Biochemist: Which surface does the binder cover? The target is a helix-turn-helix transcriptional regulator from Planococcaceae, possibly just one domain, and the binder is a nanobody.

Target sequence: MKESLQALLKRKRDLLQLSQQEIADQAGITRQFYGMVECGERKPSVPVAQKLAIVLEVEWTVFFESESNLKLLINKIS

Starting nanobody: QVQLVESGGGLVQAEGSLRLSCLVSGDVDSLDDMGWYRQAPGKQREFVARIARGGPLLYADSVRGRFTISKDNSKKTLYLQMGSLQPEDTAVYYCRLIDGLDYWGQGTQVTVSS

Co-folded model of the target and the binder:
């Protein structure tokens, strides 16, 4: 069983019923940049990660964790 | 049934102020994630402000510093204090509650004349 950063963020977005545009608007970034972060193509700065963490109800550190560490963190939270 | 009813909209001159209210009625588990959105004629609905679960406040860049979101849980009411209003703020304003399900109000019109 695996849950990537992309899967985590998509799940949180669905639970909150937020579009990528709405997340970007709330975080003060472009939708295109958010899309790159969600799919793992870009890492946000720490200030942006902290804002996204508030928007998506995640720990800001998830954006900087390895996939193995992310699985451990997700399992502890659930 | 859960219902959200906005009030407090109206016509106001530029640089004026308005306070919107959103009354939540019915059986809800939580008022912890509420927000305001708006839709101007011919545009998509856009985010304005949100009180996220746990209490953090979020604002669209276009309203930060001018609008204040708040709520009164005892009155089951969400507020939007709007100051320094500009014609670009003209829109229908909608209240939103996420409580397992996604609830929206009917909207209240705000018109800012120049």
């Amino acid at each position: 069983m695996k849950e990537s950063l992309q899967a985590l963020l998509k799940r949180k977005r669905d639970l909150l019923q937020l579009s990528q545009q709405e997340i970007a608007d709330q975080a003060g970034i472009t939708r295109q940049f958010y899309g790159m972060v969600e799919c793992g193509e870009r890492k946000p700065s720490v200030p942006v990660a902290q804002k996204l963490a508030i928007v998506l109800e995640v720990e800001w550190t998830v954006f900087f964790e390895s996939e193995s560490n992310l699985k451990l963190l997700i399992n502890k939270i659930s | 049934q859960v219902q959200l009813v906005e009030s407090g909209g109206g016509l106001v001159q530029a640089e004026g102020s308005l306070r919107l209210s959103c009354l939540v009625s019915g059986d809800v588990d939580s008022l912890d994630d509420m927000g305001w959105y708006r839709q101007a004629p011919g545009k998509q609905r856009e985010f304005v402000a949100r009180i996220a679960r746990g209490g953090p406040l979020l604002y669209a860049d276009s309203v930060r510093g001018r609008f204040t979101i708040s709520k009164d849980n005892s009155k089951k009411t969400l507020y939007l204090q709007m100051g320094s209003l500009q014609p670009e703020d003209t829109a229908v304003y909608y209240c939103r509650l996420i409580d397992g399900l996604d609830y929206w109000g009917q909207g209240t019109q705000v018109t800012v004349s120049s």

Structural biologist: The patch spans helices and loops, mixing hydrophobic side chains with glutamines and acidic residues. All structures and binding effects here are computed predictions, not laboratory measurements. Numbering is sequential along each chain, with no antibody scheme.

Biochemist: The first round is L101G+D102S in CDR3. The starting nanobody has no reliable pose, so the old contacts are unknown. Where does the variant land?

Structural biologist: Above the start in predicted binding, and it becomes the working design. G101 and S102 both graze target Q17. Shedding bulk or negative charge may let the loop settle, but neither substitution is isolated.

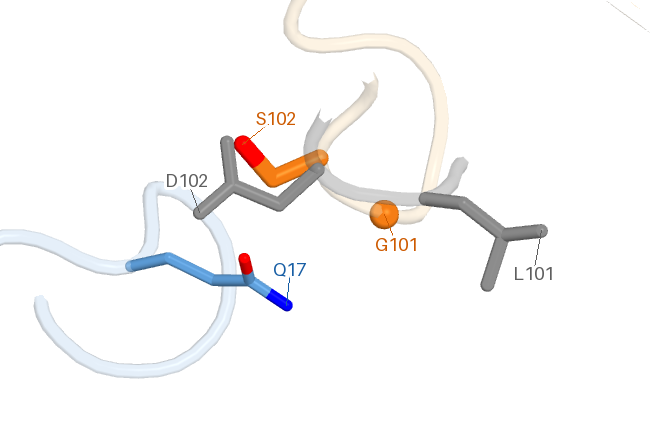
L101G+D102S near target Q17, with old side chains gray, new ones orange and target residues blue. Throughout, dashed lines are the polar contacts of just the one model drawn; the text counts only contacts that most of the models share.

Biochemist: Next is R50S+I98R+S102Q. In CDR2, R50 hydrogen-bonds to target Q26 and the V55 backbone. In CDR3, I98 rests on target L16 and S102 grazes Q17. True or false: this beats the working design.

Structural biologist: False, it is predicted to do far worse. No dependable pose remains. Lost hydrogen bonds or a charge beside leucine could each contribute.

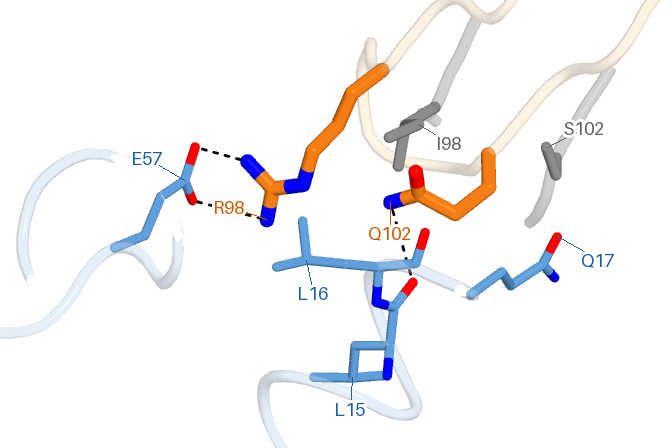
I98R+S102Q with target L15, L16, Q17 and E57.

Biochemist: In CDR3, R96 hydrogen-bonds to the target's Q17 backbone. Would R96K be worth keeping?

Structural biologist: Not especially; predicted binding barely changes, so R96 stays. Lysine retains that bond and adds a salt bridge to target E22, which may barely repay the cost of displacing water.

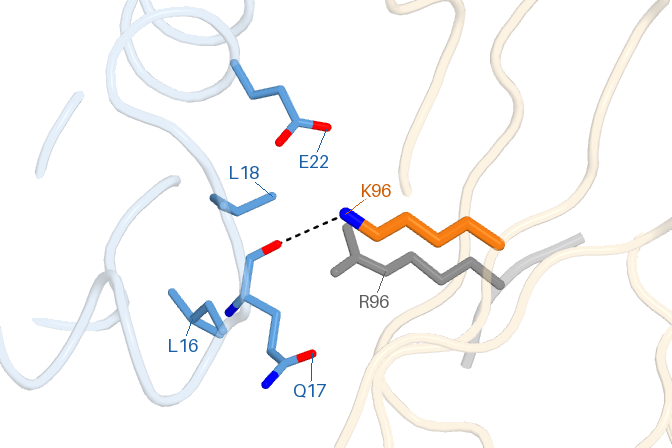
R96K with target L16, Q17, L18 and E22.

Biochemist: Where does P56Y+L58M+R96K land? In CDR2, P56 touches target I54, and L58 touches I54 and V55. R96 has its backbone bond to target Q17.

Structural biologist: Far above the working design in the predictions, and all three carry forward. The pose shifts: Y56 lies against target I54, M58 against Q26 and V55, and K96 bonds to the L16 backbone. The binder's framework joins in, with Y37 contacting target L18 and E22, and R45 bonding to the Q17 backbone. Since R96K alone is neutral, the CDR2 changes probably matter, perhaps in concert with lysine.

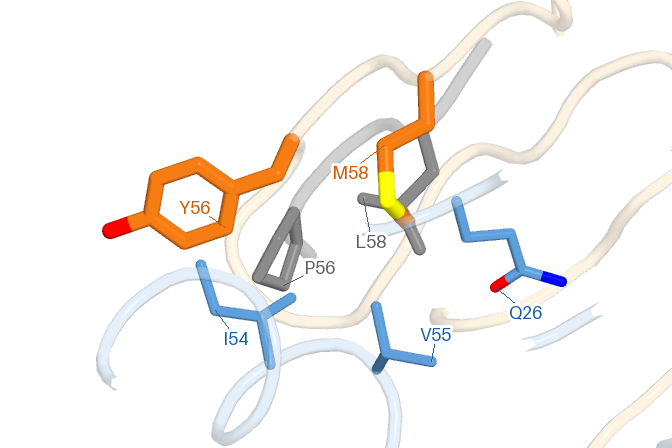
P56Y+L58M with target Q26, I54 and V55.

Biochemist: R50H replaces the arginine that bonds to target Q26 and the V55 backbone. True or false: it outperforms the working design.

Structural biologist: False, modelled binding falls sharply. The nanobody has no convincing placement. Histidine is shorter and mostly uncharged, so it probably cannot bridge both partners.

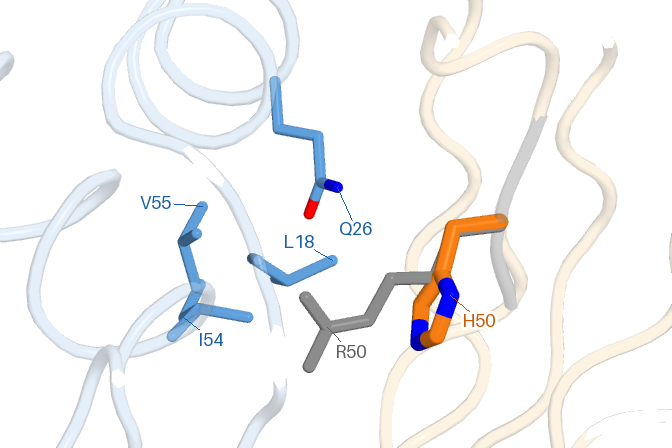
R50H overlaid on the earlier pose, with target L18, Q26, I54 and V55.

Biochemist: Y56 lies against target I54. Is Y56F worth adopting?

Structural biologist: Not especially; computed binding is about the same, and tyrosine stays. Phenylalanine also covers I54, suggesting that the ring makes the contact and the hydroxyl adds little.

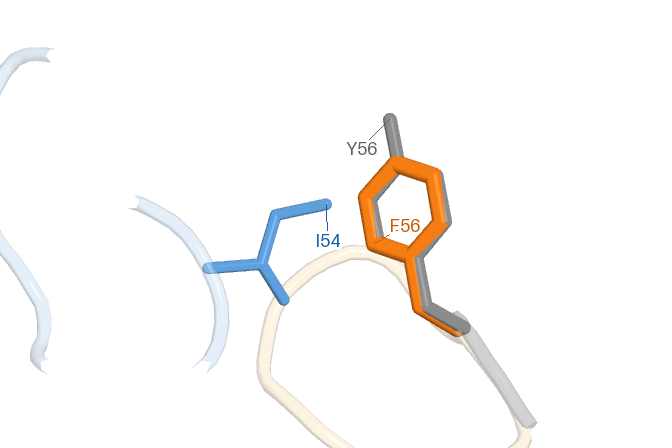
Y56F with target I54.

Biochemist: I98G removes the side chain resting on target L16. Where does that fall relative to the working design?

Structural biologist: Above it in predicted binding, so it is kept. G98 makes no lasting contact, but binder K96 and W104 now press against target L18. Less bulk or a more flexible backbone may let those residues fit more closely.

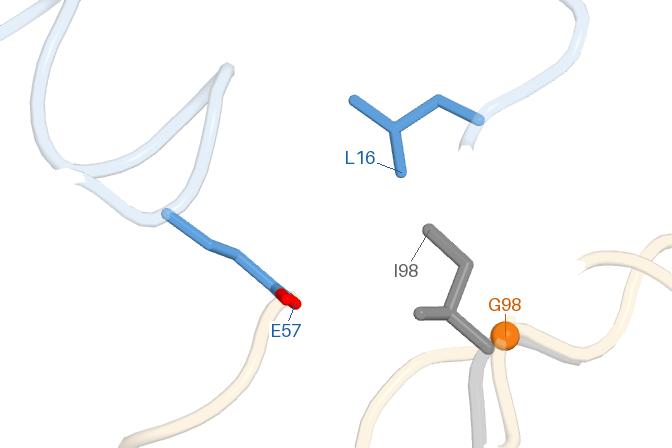
I98G with target L16 and E57.

Biochemist: Now L31I+S102A. L31 in CDR1 has no persistent target contact. S102 by now touches target Q17 and hydrogen-bonds to the L15 and L16 backbones. True or false: the pair improves binding.

Structural biologist: False, the prediction is a tie, and neither is kept. I31 remains unengaged, while A102 retains the Q17 contact without the hydrogen bonds. Those bonds apparently bring little net benefit.

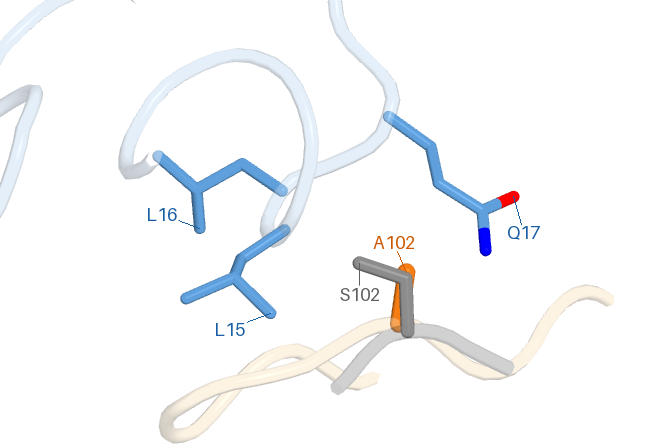
S102A with target L15, L16 and Q17.

Biochemist: Would R50Y+S102M be worth keeping? R50 bridges target Q26 and V55, and S102 sits along target L15 to Q17.

Structural biologist: No, expected binding declines steeply. There is no trustworthy pose. Tyrosine cannot reproduce arginine's array of hydrogen-bond donors, and methionine may crowd the loop, so either could be responsible.

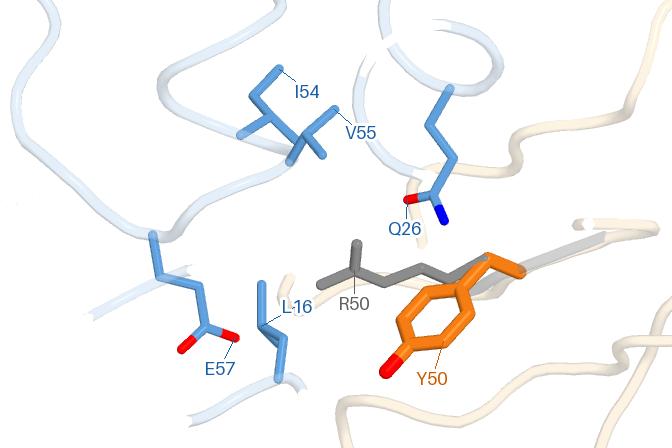
R50Y overlaid on the earlier pose, with target L16, Q26, I54, V55 and E57.

Biochemist: Y56D puts aspartate where the ring meets target I54. Where does it land?

Structural biologist: Far below the working design, by prediction. The complex loses its defined arrangement. A short, charged side chain probably covers isoleucine poorly and is costly to remove from water.

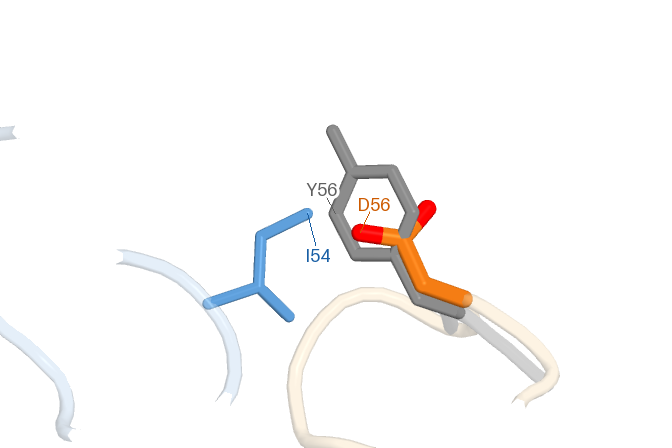
Y56D with target I54.

Biochemist: D33 in CDR1 sits near target E57, another negative charge. True or false: D33E would do better.

Structural biologist: False, it is predicted to do much worse. No reliable pose emerges. Glutamate's extra carbon may bring the like charges closer or disturb neighbouring binder side chains.

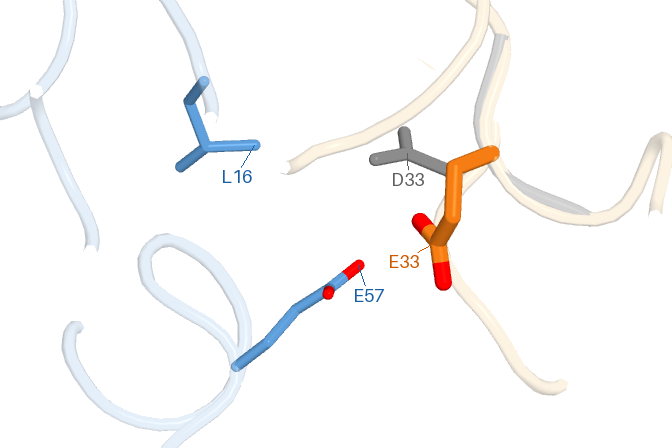
D33E overlaid on the earlier pose, with target L16 and E57.

Biochemist: D33S+Y56Q changes both the acid near target E57 and the ring on target I54. Is that worth adopting?

Structural biologist: No, modelled binding drops a long way. The placement becomes uncertain. Polar glutamine may suit I54 poorly, masking any relief of repulsion, or D33 may have a role that its contacts don't reveal.

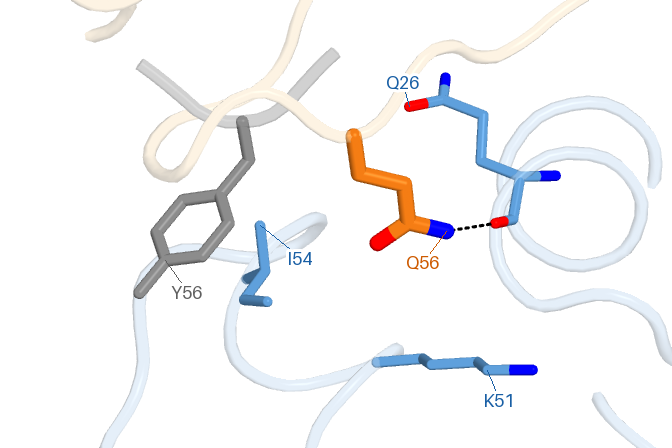
Y56Q with target Q26, K51 and I54.

Biochemist: Where does R50M+Y56M stand? It replaces the arginine bonded to target Q26 and V55, and the tyrosine against target I54.

Structural biologist: Far below the working design in computed binding. The nanobody finds no settled position. Methionine could plausibly pack against isoleucine, but cannot donate arginine's hydrogen bonds. That makes position 50 the likelier cause, without clearing 56.

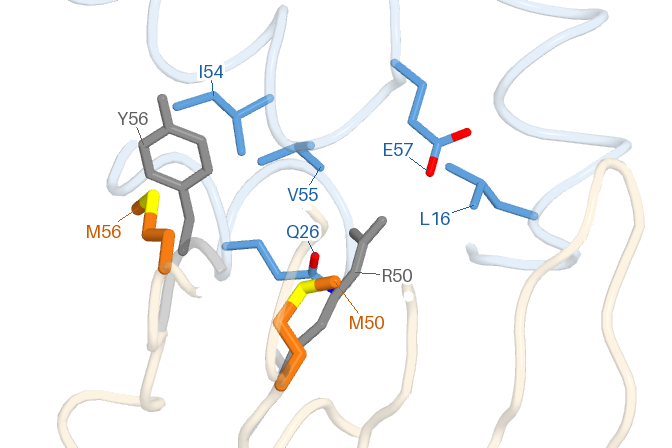
R50M+Y56M overlaid on the earlier pose, with target L16, Q26, I54, V55 and E57.

Biochemist: V28F+D29F alters two CDR1 residues with no stable target contact. True or false: it outperforms the working design.

Structural biologist: False, it is predicted to underperform. Neither phenylalanine engages the target, so the contacts don't explain the decline.

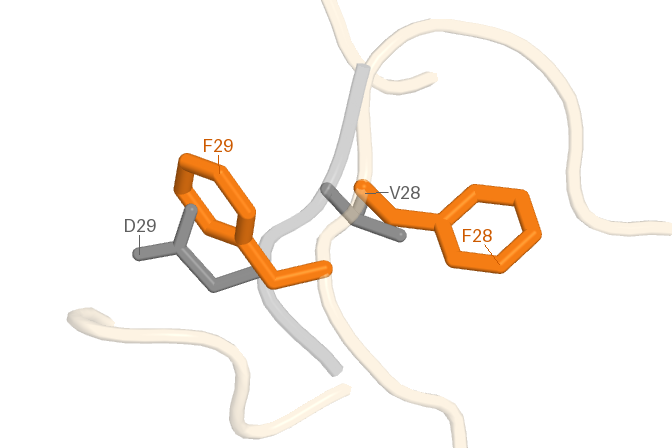
V28F+D29F, with no target residue close enough to draw.

Biochemist: Would R50L be worth keeping, in place of the arginine linking target Q26 and the V55 backbone?

Structural biologist: No, predicted binding is much poorer. No credible pose survives. Although target I54 and V55 are hydrophobic, this position seems to need long polar reach, which leucine lacks.

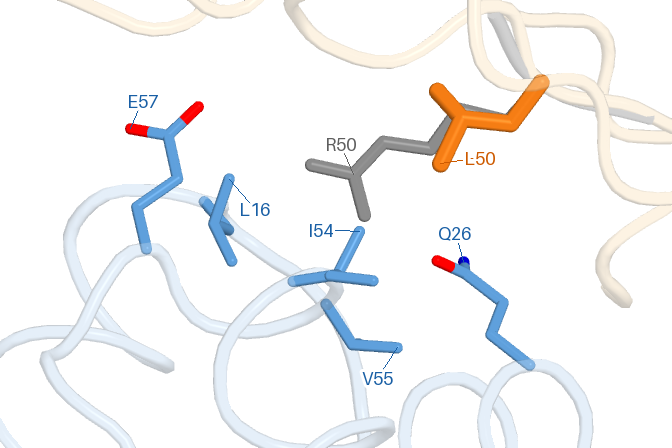
R50L overlaid on the earlier pose, with target L16, Q26, I54, V55 and E57.

Biochemist: Take R53Y+G101H. R53 in CDR2 forms a salt bridge with target E57, and G101 now brushes target L15. Where does the variant land?

Structural biologist: Far below the working design in the predictions. Its placement is unresolved. Tyrosine gives up the charge pairing, and histidine adds bulk where room may be scarce; their effects cannot be separated.

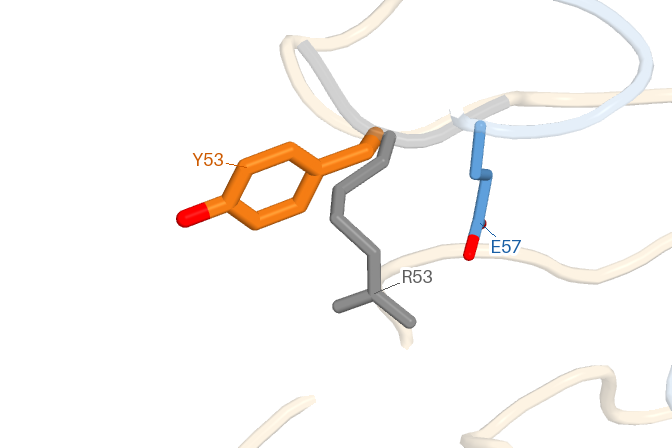
R53Y overlaid on the earlier pose, with target E57.

Biochemist: Next is K96R+G98L. K96 bonds to the target's L16 backbone and touches L18, while G98 has no regular partner. True or false: this binds better.

Structural biologist: False, it is expected to bind far worse. No clear pose forms. Enlarging both residues may crowd CDR3, although earlier designs hold a pose with R96 and I98, so size alone is an incomplete explanation.

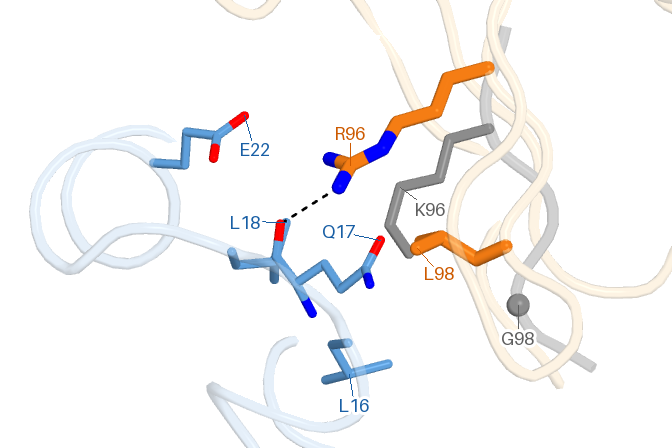
K96R+G98L with target L16, Q17, L18 and E22.

Biochemist: Y56P+K96R restores two starting residues, where Y56 covers target I54 and K96 engages target L16 and L18. Is it worth adopting?

Structural biologist: No, predicted binding declines. P56 still touches I54, and R96 keeps the L16 backbone bond but leans on L16 instead of L18. A smaller surface against I54 or the lost L18 contact could account for it.

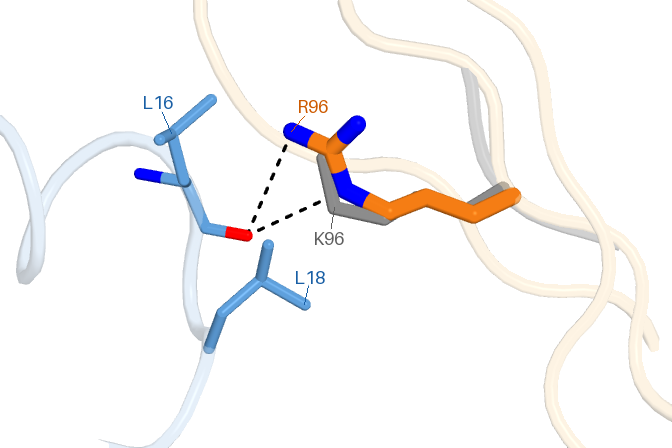
K96R with target L16 and L18.

Biochemist: Which design comes out best overall?

Structural biologist: The working design from round seven, carrying P56Y+L58M+R96K+I98G+L101G+D102S. Its predicted binding is far better than the start's, and its interface is modelled with confidence.

Final sequence: QVQLVESGGGLVQAEGSLRLSCLVSGDVDSLDDMGWYRQAPGKQREFVARIARGGYLMYADSVRGRFTISKDNSKKTLYLQMGSLQPEDTAVYYCKLGDGGSYWGQGTQVTVSS

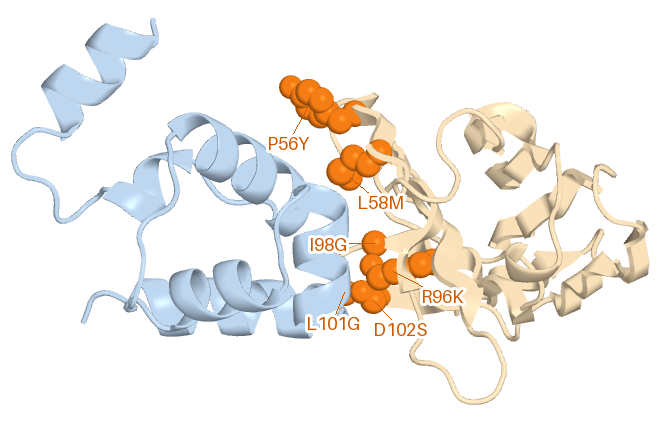
The whole final complex, with the target pale blue, the binder pale orange and side chains that differ from the start as orange spheres.

Biochemist: So what does this target want from a binder?

Structural biologist: In CDR2, the predictions favor arginine at 50, reaching target Q26 and the V55 backbone, and an aromatic ring at 56 against target I54, either tyrosine or phenylalanine. R53 pairs with target E57, though its contribution is never isolated.

In CDR3, they favor glycine at 98, alongside lysine at 96 engaging the target's L16 backbone and L18. Small residues suit 101 and 102, where alanine appears to serve as well as serine.

The framework completes the modelled interface, although no round varies it. Its aromatic Y37, F47 and W104 together cover target L18, E22, D25 and Q26, while R45 pairs with target E22 and bonds to the Q17 backbone.

The predictions argue against replacing binder R50, putting aspartate at 56 or lengthening D33 to glutamate. Larger residues at 98, 101 and 102, and phenylalanines at 28 and 29, also look unfavorable, though most of that evidence comes from combined substitutions.